The target was a GNAT acetyltransferase domain-containing protein from Maricaulis, and the binder a 65-residue minibinder.

Target sequence: MPPEMLSGEGGAIRLCEHLEPRAPTHVPTLRYAIEAAGQTVGEVRVRLGDSDDLKRHFGQIGYEVYPAYRGRGHASLACQLALTVMRDLGYGEAWITCNPENLASRRVCDKAGAELVEIIDIPVEHVMYEHGIRQKCRYRIVL

Starting binder: SEEKLRHFFHLNGFSDEQIDAIMEAIKEVRRDPSSRRAKRLKARAEELAKENGEALQFFMSAANQ

In silico complex, binder last:
């Protein structure tokens, strides 16, 4: 059972939704609200699976901090709490991806102790390529 | 394809109902971008995706195809 809430210094994540896949090619997704000082400031998602497509392109953890709250460490804390969720669910490692130009996300990965394994090109047939994404950094964290 | 877009939005935390609304907007904007219906559906989809930059990017890109 995924935790309903995890807290850290200066914030928390709260489970909003356990999105069950409608299609067999999809994976369950845990959607957490990022909370700080009584406010929802963003969202972090844990994608439950270990397919190549997750580990190479989408990542197992994704996050967005609302623009007004960026630059305050919220994404870093949320990422670290999401890694705890993955460890509690029995994962031995986690893969996070981000566009190479997304310096904020790369710093979040660095602060979490992730290793940059490679930067890959998105295959031309992938939906990401179709919609303008060309490369991903692949970060790995031992849990 | 529609299935691949639905997968992308699912991984970005949208419920099936939200994905249905987003896909309806994409289809209608592609069909008749100047109509009142297309403008209404586009505005709703943009509101759903506004706090997720990648989701908004995918919506706008798909709607303009």
């Amino acid at each position: 059972m995924p935790p309903e809430m995890l807290s850290g210094e200066g914030g928390a994540i709260r489970l909003c939704e356990h999105l069950e896949p409608r299609a067999p090619t999809h994976v369950p997704t845990l959607r957490y609200a990022i909370e700080a000082a009584g406010q929802t400031v963003g969202e972090v998602r844990v994608r439950l699976g270990d397919s190549d497509d997750l580990k190479r392109h989408f990542g197992q953890i994704g996050y967005e901090v609302y623009p007004a709250y960026r630059g305050r460490g919220h994404a870093s804390l949320a990422c670290q709490l999401a890694l705890t969720v993955m460890r509690d669910l029995g994962y031995g490692e986690a893969w996070i991806t981000c566009n190479p130009e997304n310096l904020a996300s790369r710093r979040v990965c660095d602060k979490a102790g992730a290793e940059l394994v490679e930067i890959i090109d998105i295959p031309v047939e992938h939906v990401m390529y179709e919609h303008g994404i060309r490369q991903k950094c692949r970060y790995r964290i031992v849990l | 394809s529609e299935e691949k877009l639905r997968h992308f939005f699912h991984l970005n935390g949208f419920s099936d109902e939200q994905i249905d609304a987003i896909m309806e907007a994409i289809k209608e904007v592609r069909r008749d971008p100047s109509s009142r219906r297309a403008k209404r559906l586009k505005a709703r989809a943009e509101e759903l995706a506004k706090e997720n930059g990648e989701a908004l990017q995918f919506f706008m890109s798909a709607a303009n195809q």

The site combined a loop running through Arg22 and His26, a patch formed by Arg47, Leu54 and Phe58, and a helix bearing Val127 and His131. The binder's first helix reached all three, its second offered Asp16 and Asp20 to target Arg22, and its fourth lay against target His131. All structures and effects on binding were computational predictions, not measurements. The starting design served as the first lead.

## Variant 1: S61P + A62L

Judged against the current lead, S61P + A62L conferred greatly diminished predicted binding. Binder Ser61 had packed against and hydrogen-bonded to target His131, which Ala62 only grazed. The variant could not be placed reliably on the target. Proline may have disrupted the fourth helix, but neither replacement was tested alone.

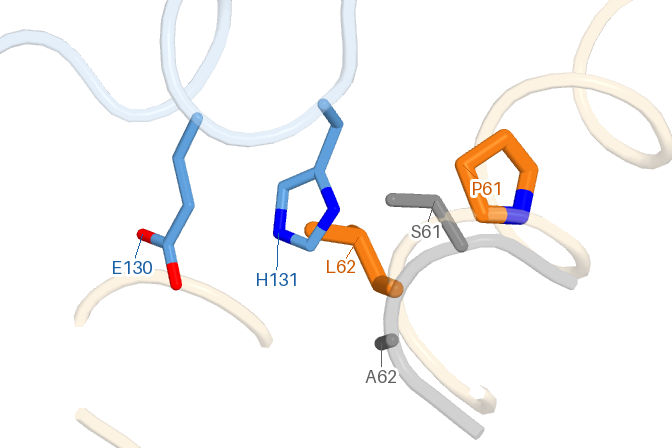
S61P + A62L overlaid on the earlier pose near target Glu130 and His131, with old side chains gray, new ones orange and target residues blue. In every panel, a dashed line is a polar contact in that particular model; the text follows the consensus of the predictions, so the two can differ.

## Variant 2: L11I + E51L

L11I + E51L, compared with the current lead, was predicted to reduce affinity sharply. In the first helix, Ile11 kept leucine's contacts with target Arg47, Leu54 and Phe58 and added Val27, while loop residue Leu51 met target Tyr66 as glutamate had. Binder His10 lost its hydrogen bond to target Thr29, but the contacts did not explain so large a drop.

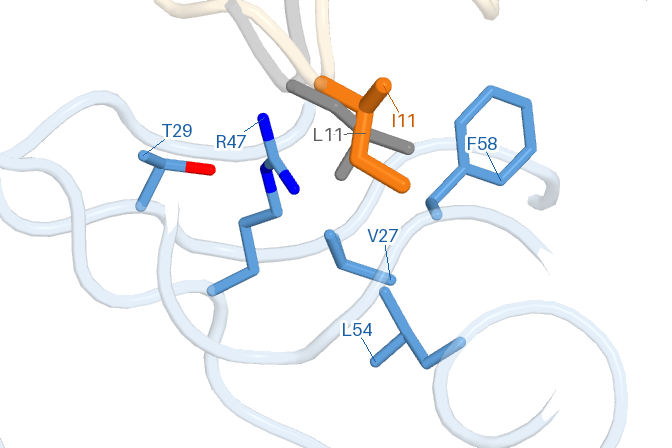
L11I among target Val27, Thr29, Arg47, Leu54 and Phe58.

## Variant 3: L11M

Predicted binding went down with L11M. Methionine also retained leucine's partners and reached target Val27, but neighboring binder His10 lost contact with target Leu19 and Thr29. The longer side chain may have shifted how the helix sat.

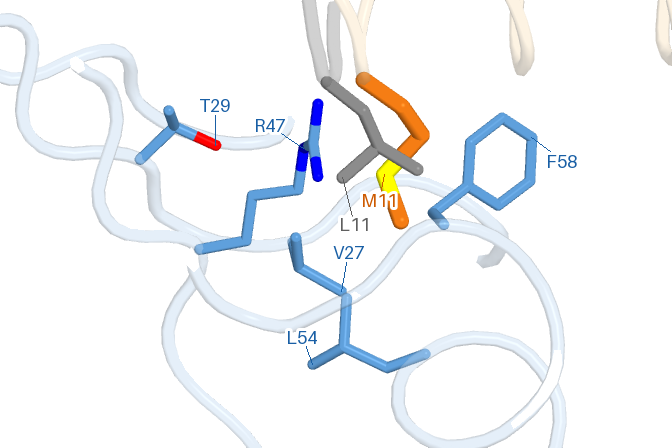
L11M among target Val27, Thr29, Arg47, Leu54 and Phe58.

## Variant 4: L11Q + F14L

Once L11Q + F14L was introduced, the modelled interaction weakened greatly. No dependable pose emerged. Glutamine put a polar amide where Leu11 had met a largely hydrophobic patch, a plausible cost, though replacing binder Phe14, which had brushed target Leu19, could also have mattered.

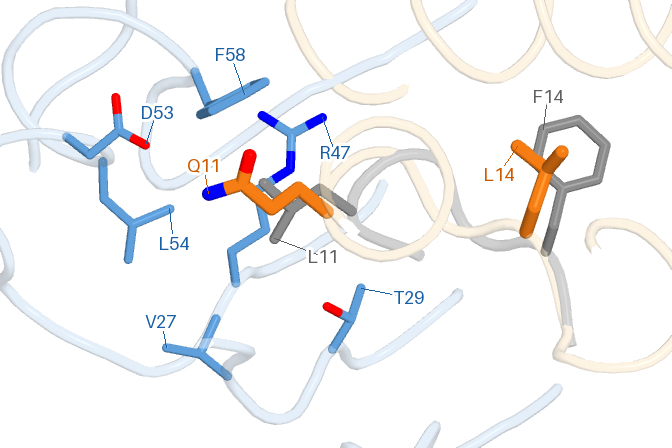
L11Q + F14L overlaid on the earlier pose, with target Arg47, Leu54 and Phe58.

## Variant 5: F58V

Judged against the current lead, F58V conferred improved predicted binding and was carried forward. In the fourth helix, binder Phe58 had touched target Val127, Met128, His131 and Ile133; valine kept only His131. However, binder Leu5 and Phe8 now packed against target Val127, and Lys4 hydrogen-bonded to the backbone of target Glu125. Removing the bulky ring probably let the first helix settle closer.

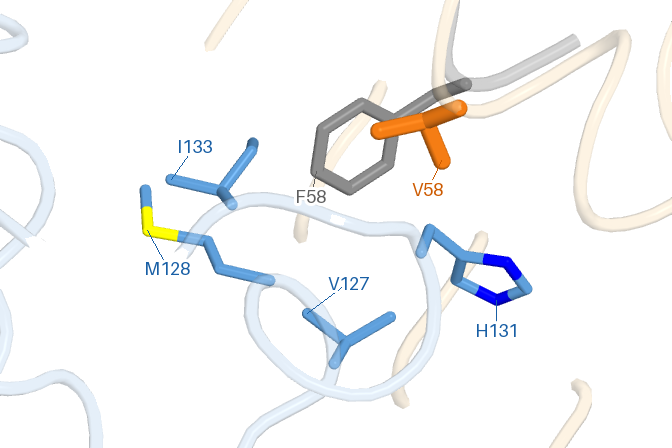
F58V beside target Val127, Met128, His131 and Ile133.

## Variant 6: E3D + N12T

E3D + N12T was predicted to reduce affinity relative to the current lead. In the first helix, the shorter Asp3 lost glutamate's faint contact with target Thr25 and His26. Thr12 made a backbone hydrogen bond to target Arg45, which asparagine had only skimmed, while binder His10 lost packing with target Leu19 and Pro21. The two replacements' effects could not be separated.

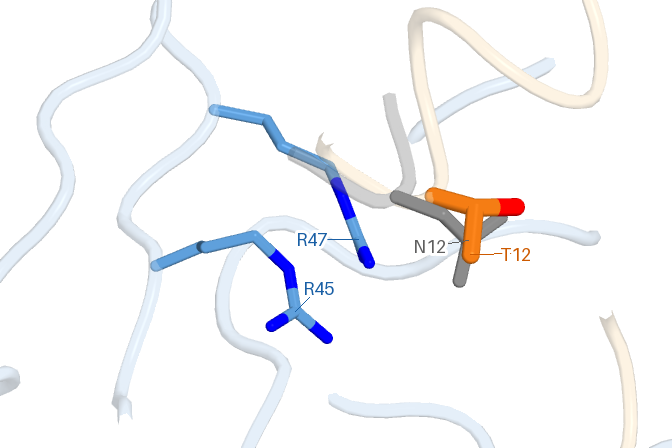
N12T near target Arg45 and Arg47.

## Variant 7: G13Y

Computed binding went down steeply with G13Y. The loop glycine had made only glancing contacts, whereas tyrosine packed against target Thr29, Arg45 and Arg47 and hydrogen-bonded to the last. Binder His7 and His10 both lost packing. The loop may have needed glycine's small size or backbone freedom more than new contacts.

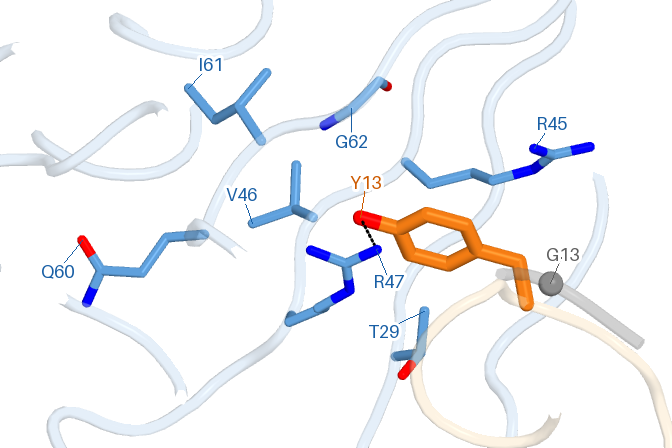
G13Y beside target Thr29, Arg45 and Arg47.

## Variant 8: F8Y

Once F8Y was introduced, the modelled interaction persisted essentially unaltered, and the lead kept Phe8. Either ring, projecting from the first helix, lay against target Phe58, Val127 and Met128, so the hydroxyl apparently added little.

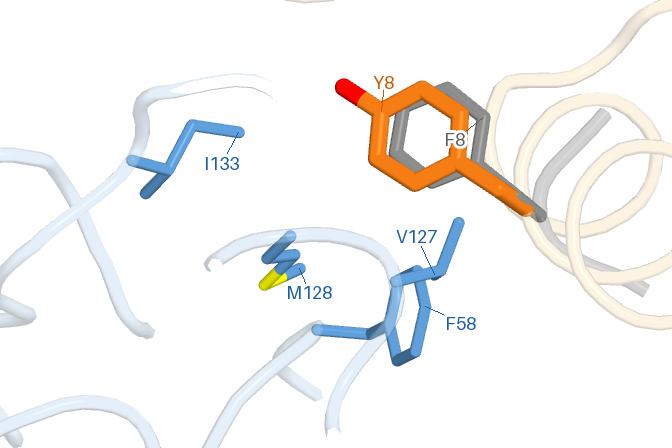
F8Y against target Phe58, Val127 and Met128.

## Variant 9: N52Q

Judged against the current lead, N52Q conferred diminished predicted binding. Both amides packed against target Glu64 from a binder loop, leaving no local explanation. Contacts shifted around binder His7 and His10, but similar shifts had accompanied the neutral F8Y.

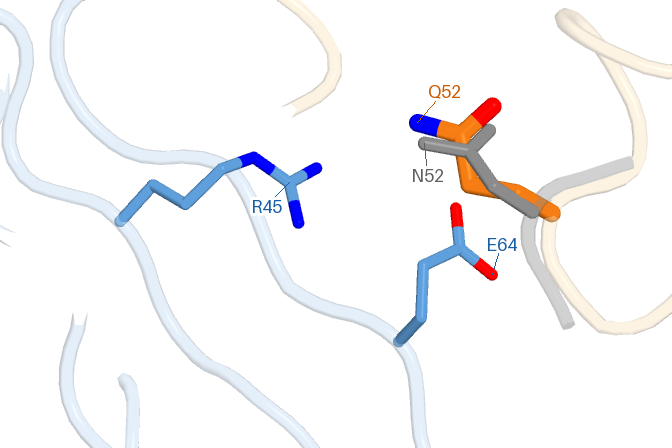
N52Q near target Arg45 and Glu64.

## Variant 10: Q57R

Q57R, compared with the current lead, was predicted to reduce affinity. Gln57, in the fourth helix, had hydrogen-bonded to the backbone of target His131. The longer, charged arginine bonded to the backbone of target Gly132 instead, apparently a poorer substitute.

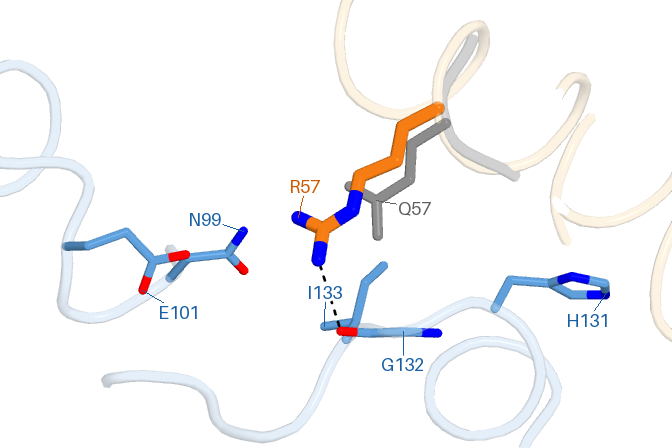
Q57R near target His131, Gly132 and Ile133.

## Variant 11: Q57N

Expected binding went down with Q57N. Asparagine kept the amide but made no lasting target contact. Being one methylene shorter, it probably could not reach the backbone of target His131.

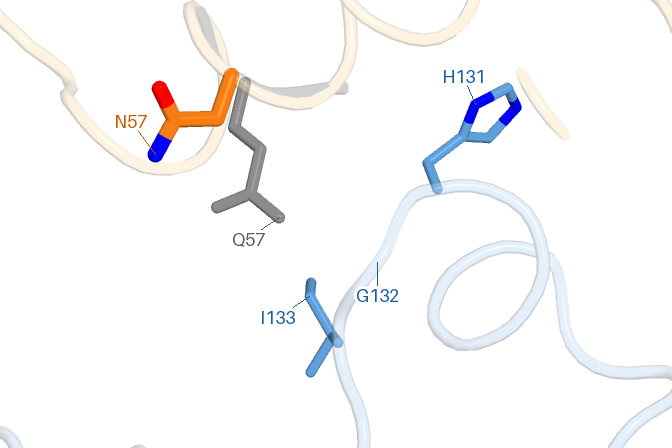
Q57N near target His131, Gly132 and Ile133.

## Variant 12: F14S

Once F14S was introduced, the computed interaction weakened. Serine gave up this loop position's marginal contact with target Leu19, while binder His10 lost target Leu19 and binder Leu11 lost target Leu54. The phenylalanine ring may have supported the binder's own fold, positioning those residues.

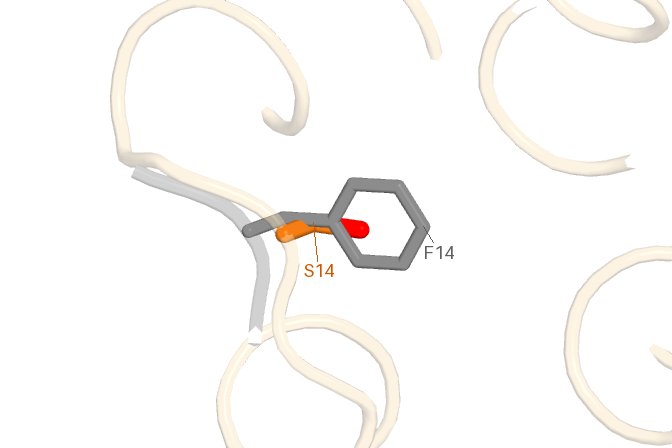
F14S, with no target residue near enough to draw.

## Variant 13: H7Y + S15N

Judged against the current lead, H7Y + S15N conferred improved predicted binding, and both replacements joined F58V. In the first helix, Tyr7 kept histidine's packing against target His26, reached target Phe58 and hydrogen-bonded to Asp53. Loop residue Ser15 had only grazed target Leu19, whereas Asn15 hydrogen-bonded to target Glu17. The extra reach of either side chain, or both, could have supplied the gain.

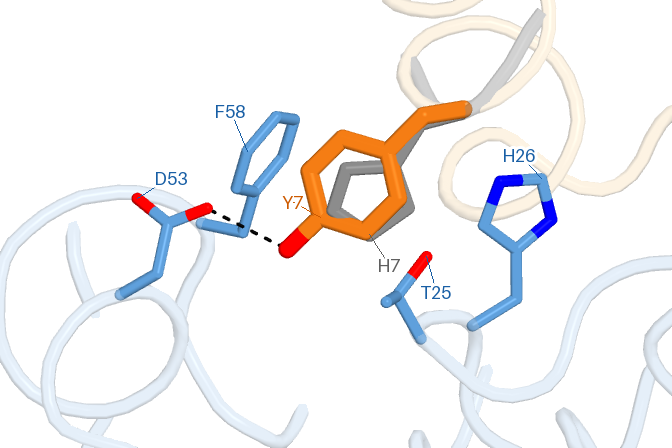
H7Y among target Thr25, His26, Asp53 and Phe58.

## Variant 14: Q57I

Q57I was predicted to reduce affinity relative to the current lead. Isoleucine's nonpolar side chain could not replace the hydrogen bond to the backbone of target His131 and scarcely met that residue. As with arginine and asparagine, losing this bond was the likely cost.

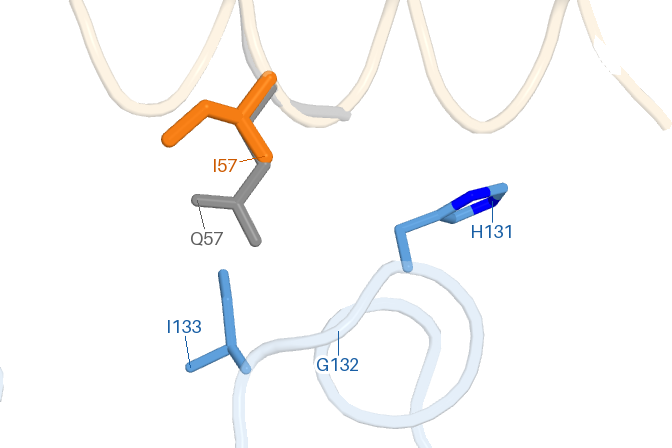
Q57I near target His131, Gly132 and Ile133.

## Variant 15: K4Y + N15D

Predicted binding roughly stayed put with K4Y + N15D, and neither was kept. In the first helix, Tyr4 lost lysine's bond to target Glu125 but retained Val127, hydrogen-bonded to target Asp53 and His126, and packed against target Phe58 and His126. Binder Asp15 traded a hydrogen bond for a like-charge approach to target Glu17. A gain and a penalty may have cancelled.

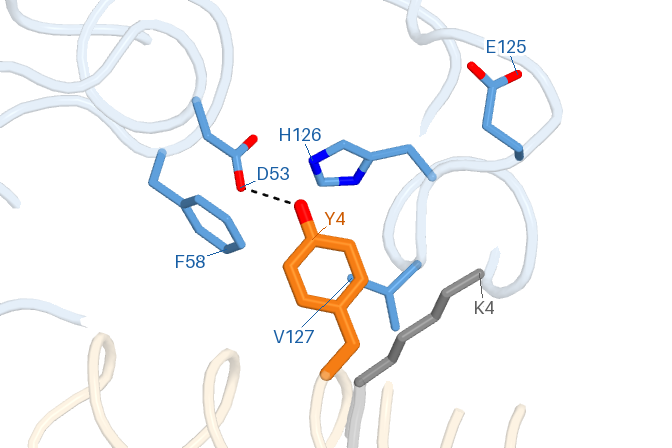
K4Y among target Asp53, Phe58, Glu125, His126 and Val127.

## Variant 16: R6T

Once R6T was introduced, the modelled interaction strengthened, and the variant became the lead. In the first helix, Arg6 had held a positive charge close to target Arg22. Small, neutral threonine made only light contact and probably relieved the repulsion. Binder His10 gained packing with target Glu20 and Pro21, although binder Tyr7 lost target Asp53 and Phe58.

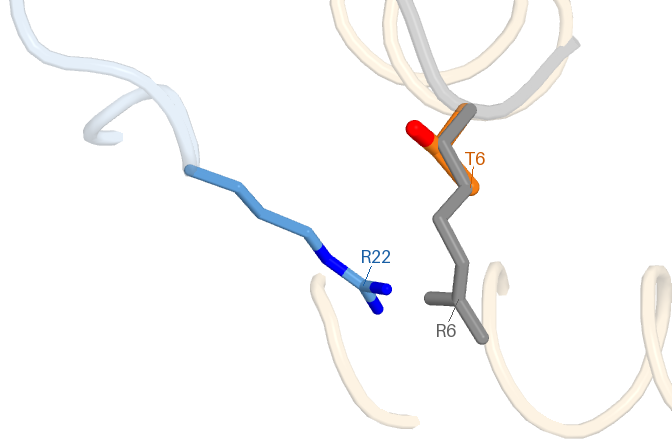
R6T beside target Arg22.

## Final design

The best design carried R6T + H7Y + S15N + F58V and was predicted to bind far better than the start, with a confidently modelled interface.

Final binder: SEEKLTYFFHLNGFNDEQIDAIMEAIKEVRRDPSSRRAKRLKARAEELAKENGEALQVFMSAANQ

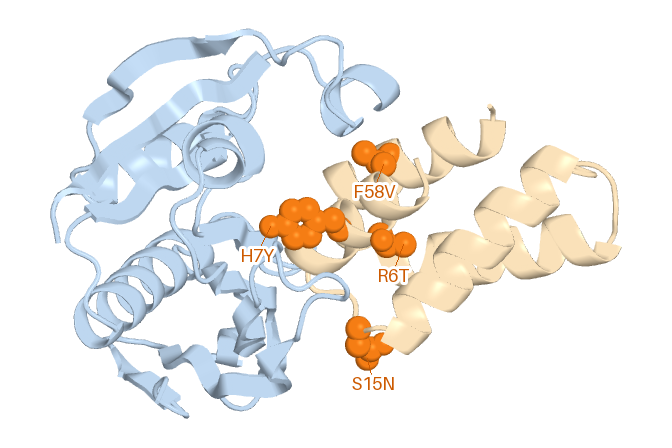
The final complex, with the target pale blue, the binder pale orange and side chains differing from the start as orange spheres.

The predictions favored a first helix with Leu11 against target Arg47, Leu54 and Phe58, an aromatic ring at position 8 against target Phe58 and Val127, and His10 lying between target Leu19 and Thr29. In the fourth helix they favored compact valine at 58 and glutamine's reach at 57, with Ser61 also bonding to target His131. Target Arg22 was best met by acidic binder Asp16 and Asp20 and a neutral residue at 6. Binder Tyr7 and Asn15 were favored as a pair.

The predictions argued against positive charge at binder position 6, bulk at Gly13, loss of the Phe14 ring, lengthening Asn52 and replacing Leu11 or Gln57. Proline at 61 remained suspect, though it was never isolated. Extra contacts alone did not ensure better predicted binding; the target appeared to prefer side chains that let their neighbors fit as well.